# Substitutions in a minibinder against a Kribbella beta-ketoacyl synthase domain protein

The starting design is a 63-residue minibinder with three helices, modelled against a beta-ketoacyl synthase N-terminal domain-containing protein from Kribbella.

Target sequence: MKTLAEGRWDGGEPPGVPGFVGSAFNPMVVAAAERCLNQVETEALTGIVLVGDGDRVSAEHVEQAVAEGKRIGPLYFFQSVPNSIAGWIAAKWELRGPVVCVTEGGLEEAALLLDDGDAERVLIVEVDADHAFARMVSGDPV

Starting design: SFLDFLSQDELTEYFINLLKKKYFKNSSAELDWIRKQFKKLSKEDKEAVIKMFEKHFKKLEGR

The binder's second and third helices cover a largely hydrophobic target surface that includes Pro74, Phe77, Phe78 and Val81. The loop after its first helix forms backbone hydrogen bonds with the target strand at Val99 and Cys101, while binder Asp45 pairs with target Arg71. All structures here are predictions, and each effect on binding is computed from them rather than measured. Every step is compared with the working design, the best one so far.

## Y23S

Serine in place of Tyr23, in the binder's first loop, comes out far behind in the prediction. The backbone hydrogen bond with target Val99 dwindles to a glancing contact, the pose shifts, and binder Lys25 loses its salt bridge to target Glu109. Since the lost hydrogen bond involves only main-chain atoms, serine may act by altering the loop's conformation.

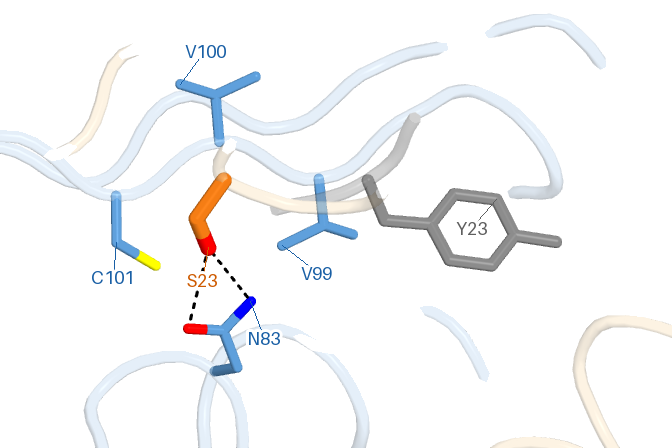
Y23S near target Val99 and Cys101, with the old binder laid onto the new pose, the old side chain gray, the new one orange and target residues blue. Throughout, dashed lines are the polar contacts of just the one model drawn; the description keeps to bonds found in a majority of the models.

## D45W

D45W, early in the third helix, is predicted to be strongly deleterious. Aspartate forms a salt bridge with target Arg71 and rests against Gly73 and Pro74. Tryptophan still touches Arg71 and Pro74, but its ring apparently cannot compensate for the missing charge pair.

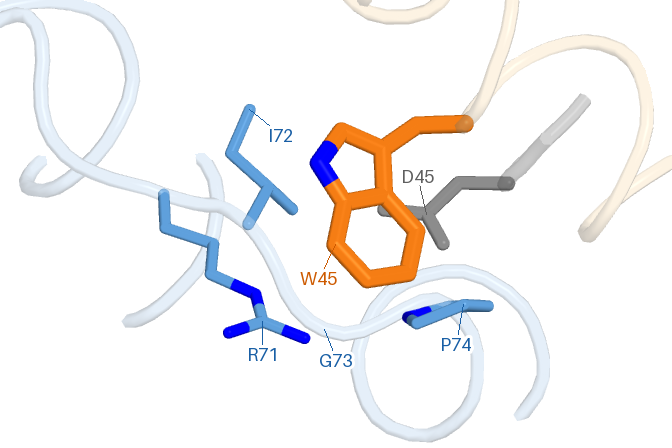
D45W beside target Arg71, Gly73 and Pro74.

## I34M

In the second helix, I34M has a negative predicted effect. Both side chains contact target Val81, but binder Glu30 parts from target Pro82. Compact, branched isoleucine may fit here better than a longer, more flexible chain.

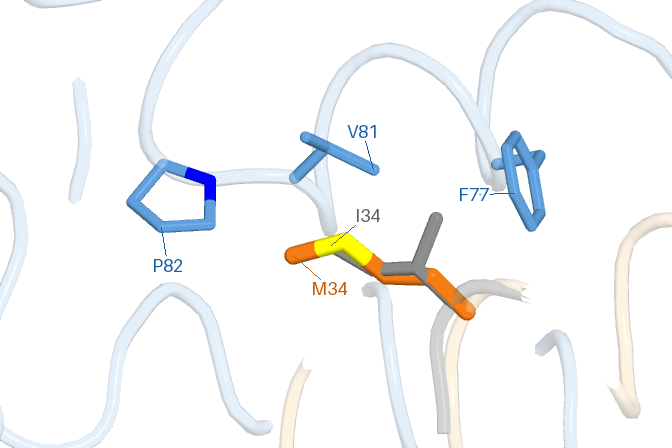
I34M with target Phe77, Val81 and Pro82.

## D45Y

Tyrosine at binder position 45 falls far behind in the prediction. It lies against target Arg71 and Ile72 without replacing the salt bridge. A backbone hydrogen bond gained between binder Ser27 and target Cys101 does not rescue the variant, again suggesting that the carboxylate matters.

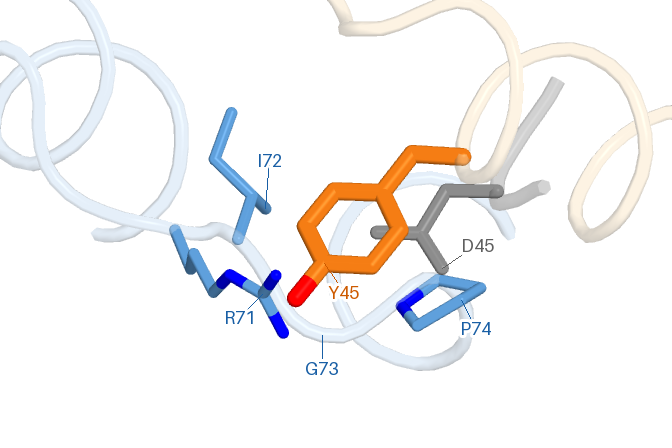
D45Y beside target Arg71 and Ile72.

## K25A

The loop substitution K25A is predicted to be deleterious. Alanine preserves the backbone hydrogen bonds to target Val99 and Cys101 but gives up the packing against Val100 and the salt bridge to Glu109. Lysine probably contributes through both its hydrocarbon stem and its charged tip.

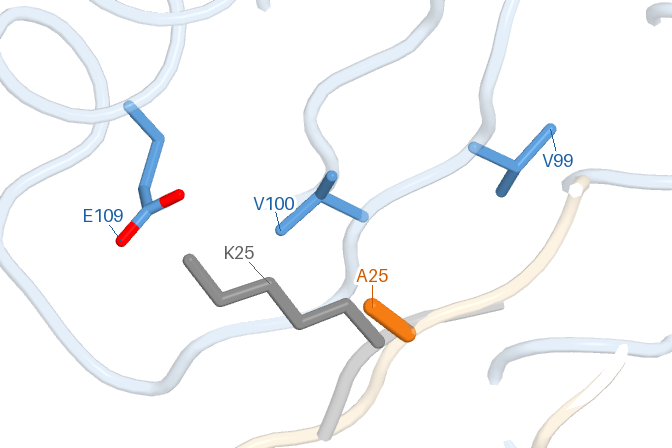
K25A with target Val99, Val100 and Glu109.

## V49R

The predicted effect of V49R, in the third helix, is strongly negative. Valine nestles against target Pro74 and Phe77, whereas the variant cannot be placed reliably on the target. A long, charged side chain is probably incompatible with this nonpolar site.

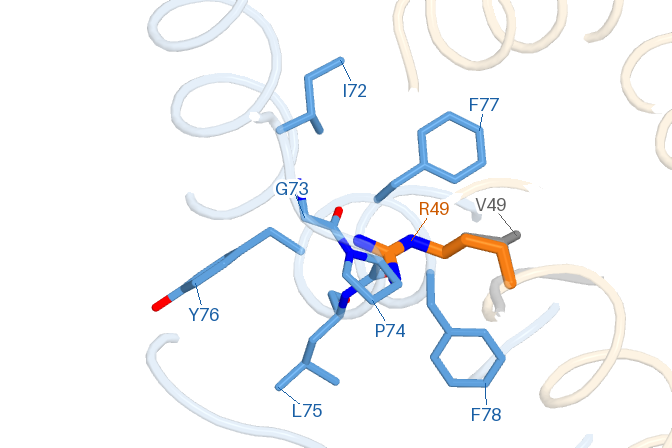
V49R laid onto the earlier design's pose, near target Pro74, Phe77 and Phe78.

## F53L

F53L, a helical turn further on, is predicted to be neutral and is not retained. Phenylalanine reaches target Phe78, Val81, Asn83 and Ser84, while leucine reaches only Phe78. The ring's broad footprint therefore seems dispensable.

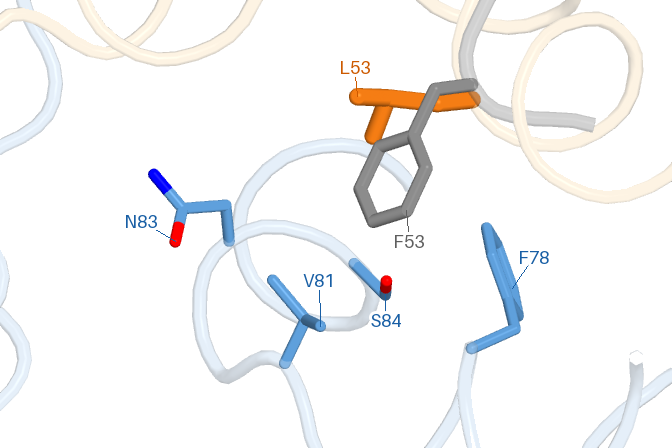
F53L among target Phe78, Val81, Asn83 and Ser84.

## K40W

At the end of the second helix, K40W comes out behind in the prediction. Tryptophan meets target Val66 just as lysine does and finds no new partner, while binder Trp33 loses touch with target Ser80. The added bulk may disturb how the helix sits.

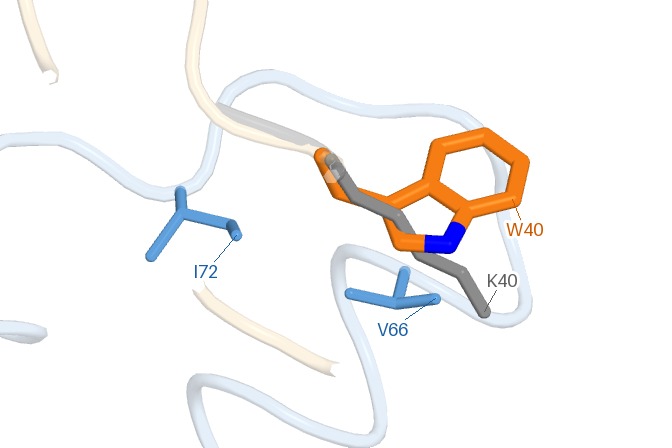
K40W near target Val66 and Ile72.

## I34R

Arginine at binder position 34 is predicted to be deleterious. It keeps the contact with target Val81 and adds hydrogen bonds to Ser80, but neighbouring binder Trp33 loses its packing against target Val62 and Ser80. As with methionine, a longer chain seems to come at the expense of nearby contacts.

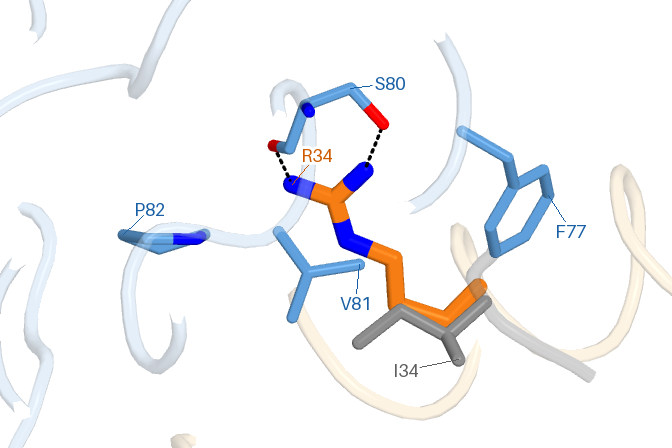
I34R with target Phe77, Ser80 and Val81.

## D45R

The charge reversal D45R has a strongly negative predicted effect. The salt bridge to target Arg71 gives way to hydrogen bonds with the backbone of Ala65 and Lys70. The pose shifts, and binder Lys25 separates from target Val100, Cys101 and Glu109. Repulsion from Arg71 may add to the cost of removing the acid.

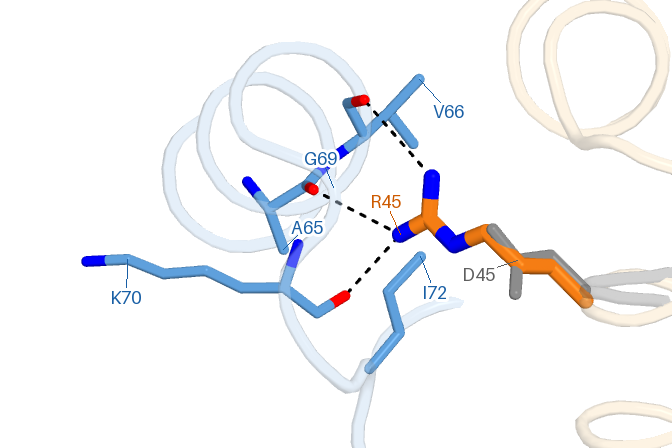
D45R near target Ala65, Gly69 and Lys70, with the old binder laid onto the new pose.

## F53R

F53R comes out level in the prediction, so phenylalanine stays. Arginine trades the ring's packing for a hydrogen bond to target Asn83. Together with the leucine result, this suggests that position 53 tolerates quite different chemistries.

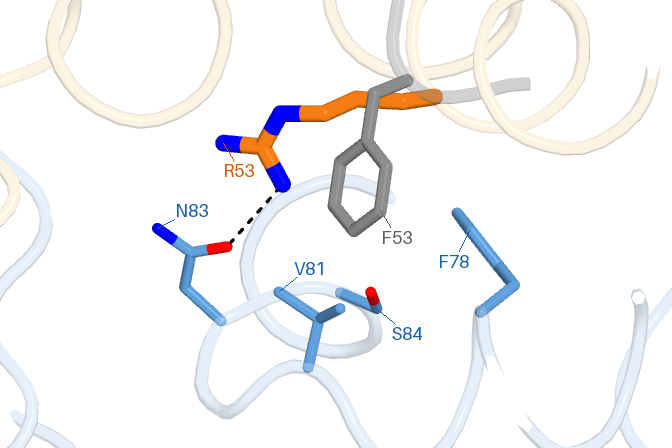
F53R among target Phe78, Val81, Asn83 and Ser84.

## M52R

Next door in the third helix, M52R is predicted to be neutral and is not adopted. Methionine lies against target Leu75 and Phe78. Arginine keeps Phe78 and hydrogen-bonds to the backbone of target Gly19, which may offset the loss of Leu75.

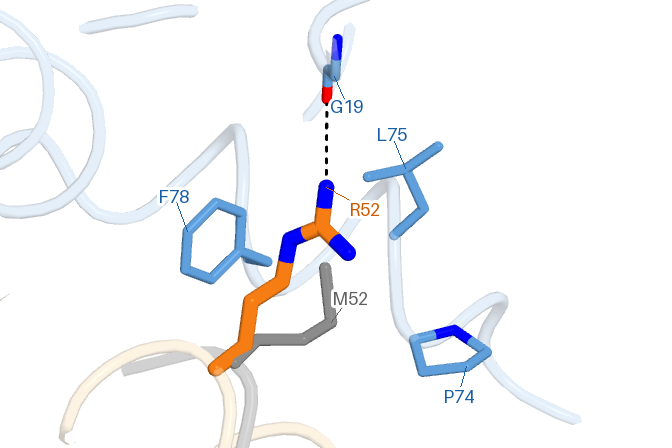
M52R with target Gly19, Leu75 and Phe78.

## L41K

L41K, in the loop between the second and third helices, ends up far behind in the prediction. Leucine contacts target Ile72 and Phe77, and lysine retains only Phe77. Bringing a charge onto this hydrophobic surface is a likely cause of the penalty.

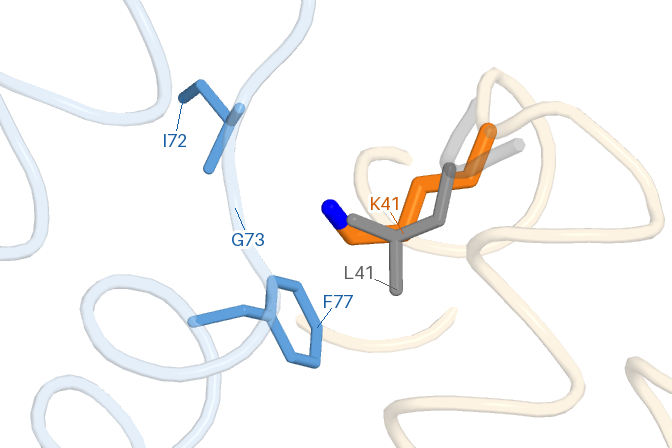
L41K beside target Ile72, Gly73 and Phe77.

## R63W

At the binder's C-terminus, R63W is predicted to be beneficial and enters the working design. The original arginine lies against target Arg96 and forms a backbone hydrogen bond to it, whereas tryptophan has no consistent target partner in this model. New contacts do not explain the gain, although removing a positive charge from beside Arg96 might.

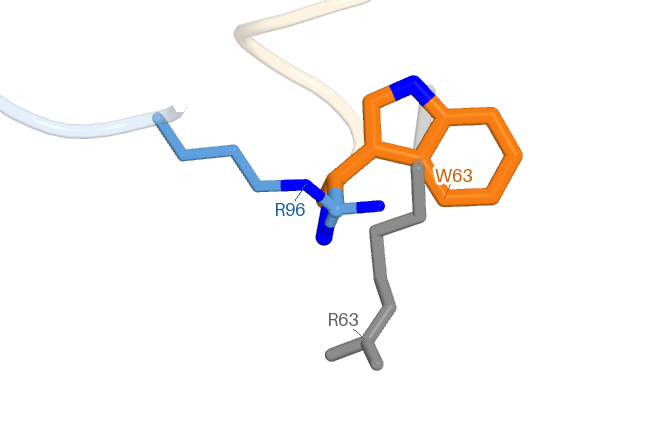
R63W near target Arg96.

## Y23A

With Trp63 in place, Y23A comes out ahead in the prediction and is carried forward. Tyrosine here rests on target Pro98 and shares a backbone hydrogen bond with Val99; alanine only grazes both. Further along, binder Ser27 gains a backbone hydrogen bond with target Cys101, and binder Glu30 and Ile34 gain packing against target Cys101 and Phe77, respectively. The loop may be settling differently along the strand. Small size alone is an unlikely explanation, because serine fares much worse, although that step lacks Trp63.

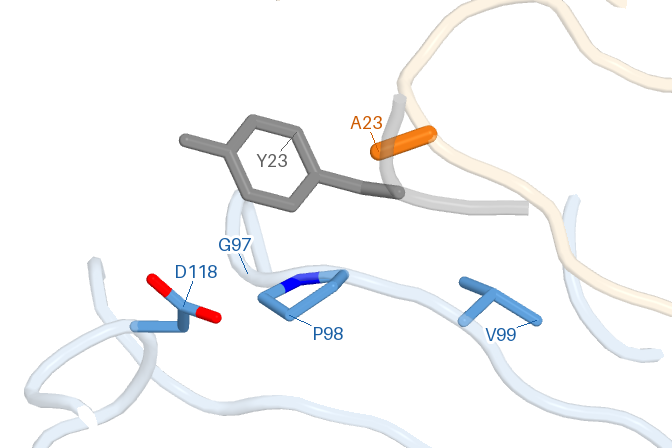
Y23A with target Gly97, Pro98 and Val99.

## Q37K

The predicted effect of Q37K, in the second helix, is negative. Glutamine touches target Val62, while lysine lies against Glu63 and Phe77 without forming a salt bridge. Binder Trp33 and Ile34 lose target Val62 and Phe77, respectively, so lysine may be disrupting its neighbours' packing.

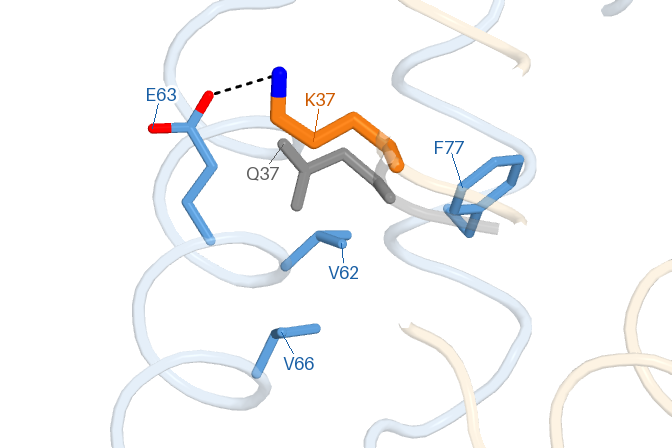
Q37K among target Val62, Glu63, Val66 and Phe77.

## W63R

Restoring the terminal arginine with W63R puts the variant behind in the prediction. In the working design, which now includes Ala23, Trp63 lies against target Ala90, Leu95 and Arg96. Arginine forfeits that packing and puts a like charge near Arg96, supporting the inference that repulsion matters here.

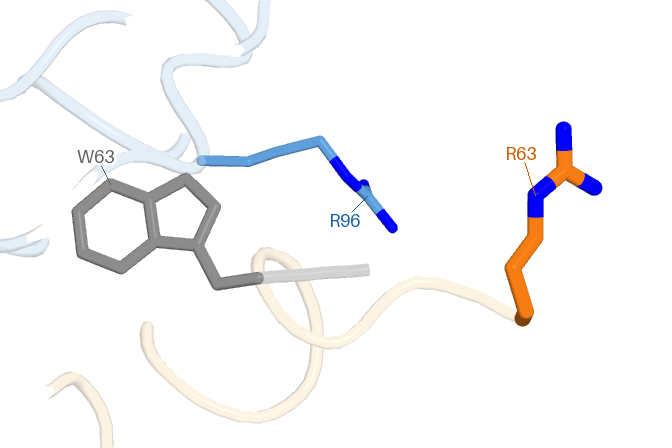
W63R near target Arg96, with the old binder laid onto the new pose.

## L60Y

Late in the third helix, L60Y is predicted to be deleterious. Leucine covers target Ala90 and Ala91, but tyrosine meets only Ala91. Around the helix's other end, binder Ser42 and Glu44 lose their interactions with target Arg71, suggesting that the larger ring changes how the helix rests.

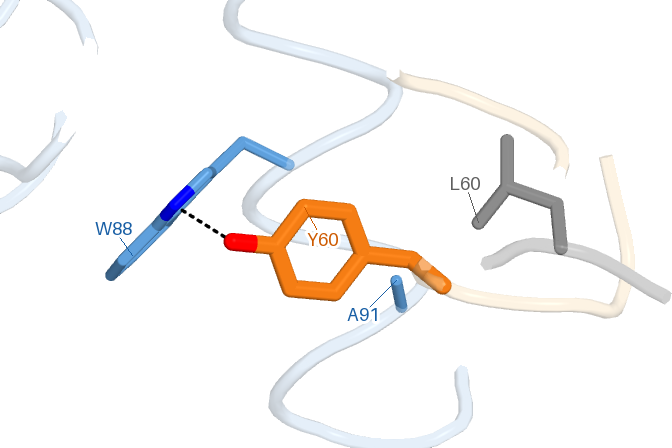
L60Y near target Trp88 and Ala91, with the old binder laid onto the new pose.

## Y23A+R63W

The best design overall carries Y23A+R63W. It comes out ahead of the starting design in the prediction, and its interface is modelled with confidence.

Final design: SFLDFLSQDELTEYFINLLKKKAFKNSSAELDWIRKQFKKLSKEDKEAVIKMFEKHFKKLEGW

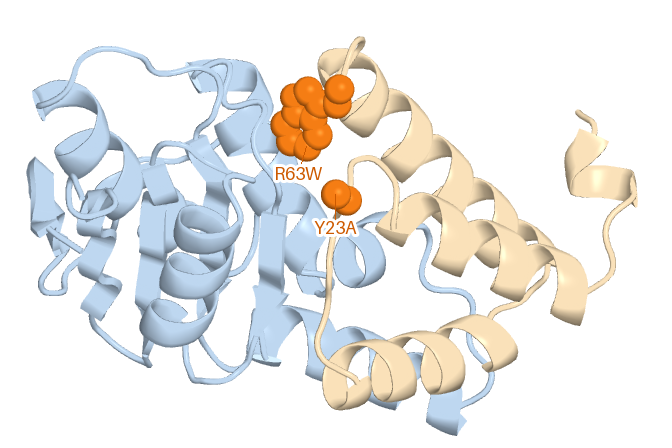
The final complex, with the target pale blue, the binder pale orange and the side chains introduced by Y23A+R63W as orange spheres.

Against this target, the predictions most strongly favor aliphatic side chains at binder positions 41 and 49, next to target Phe77, and aspartate at 45, paired with target Arg71. Positive charge at any of these positions, or an aromatic ring at 45, carries a large predicted cost.

Along the target strand, they favor binder Lys25, which combines backbone pairing with a salt bridge to target Glu109, and alanine, though not serine, at 23. At position 63, beside target Arg96, uncharged tryptophan is preferred to arginine. Binder Ile34, Gln37, Lys40 and Leu60 each fare better than the longer or bulkier replacements tried, so added size is best avoided there. Positions 52 and 53 appear more permissive, since both accept arginine with little predicted change despite lying on target Phe78.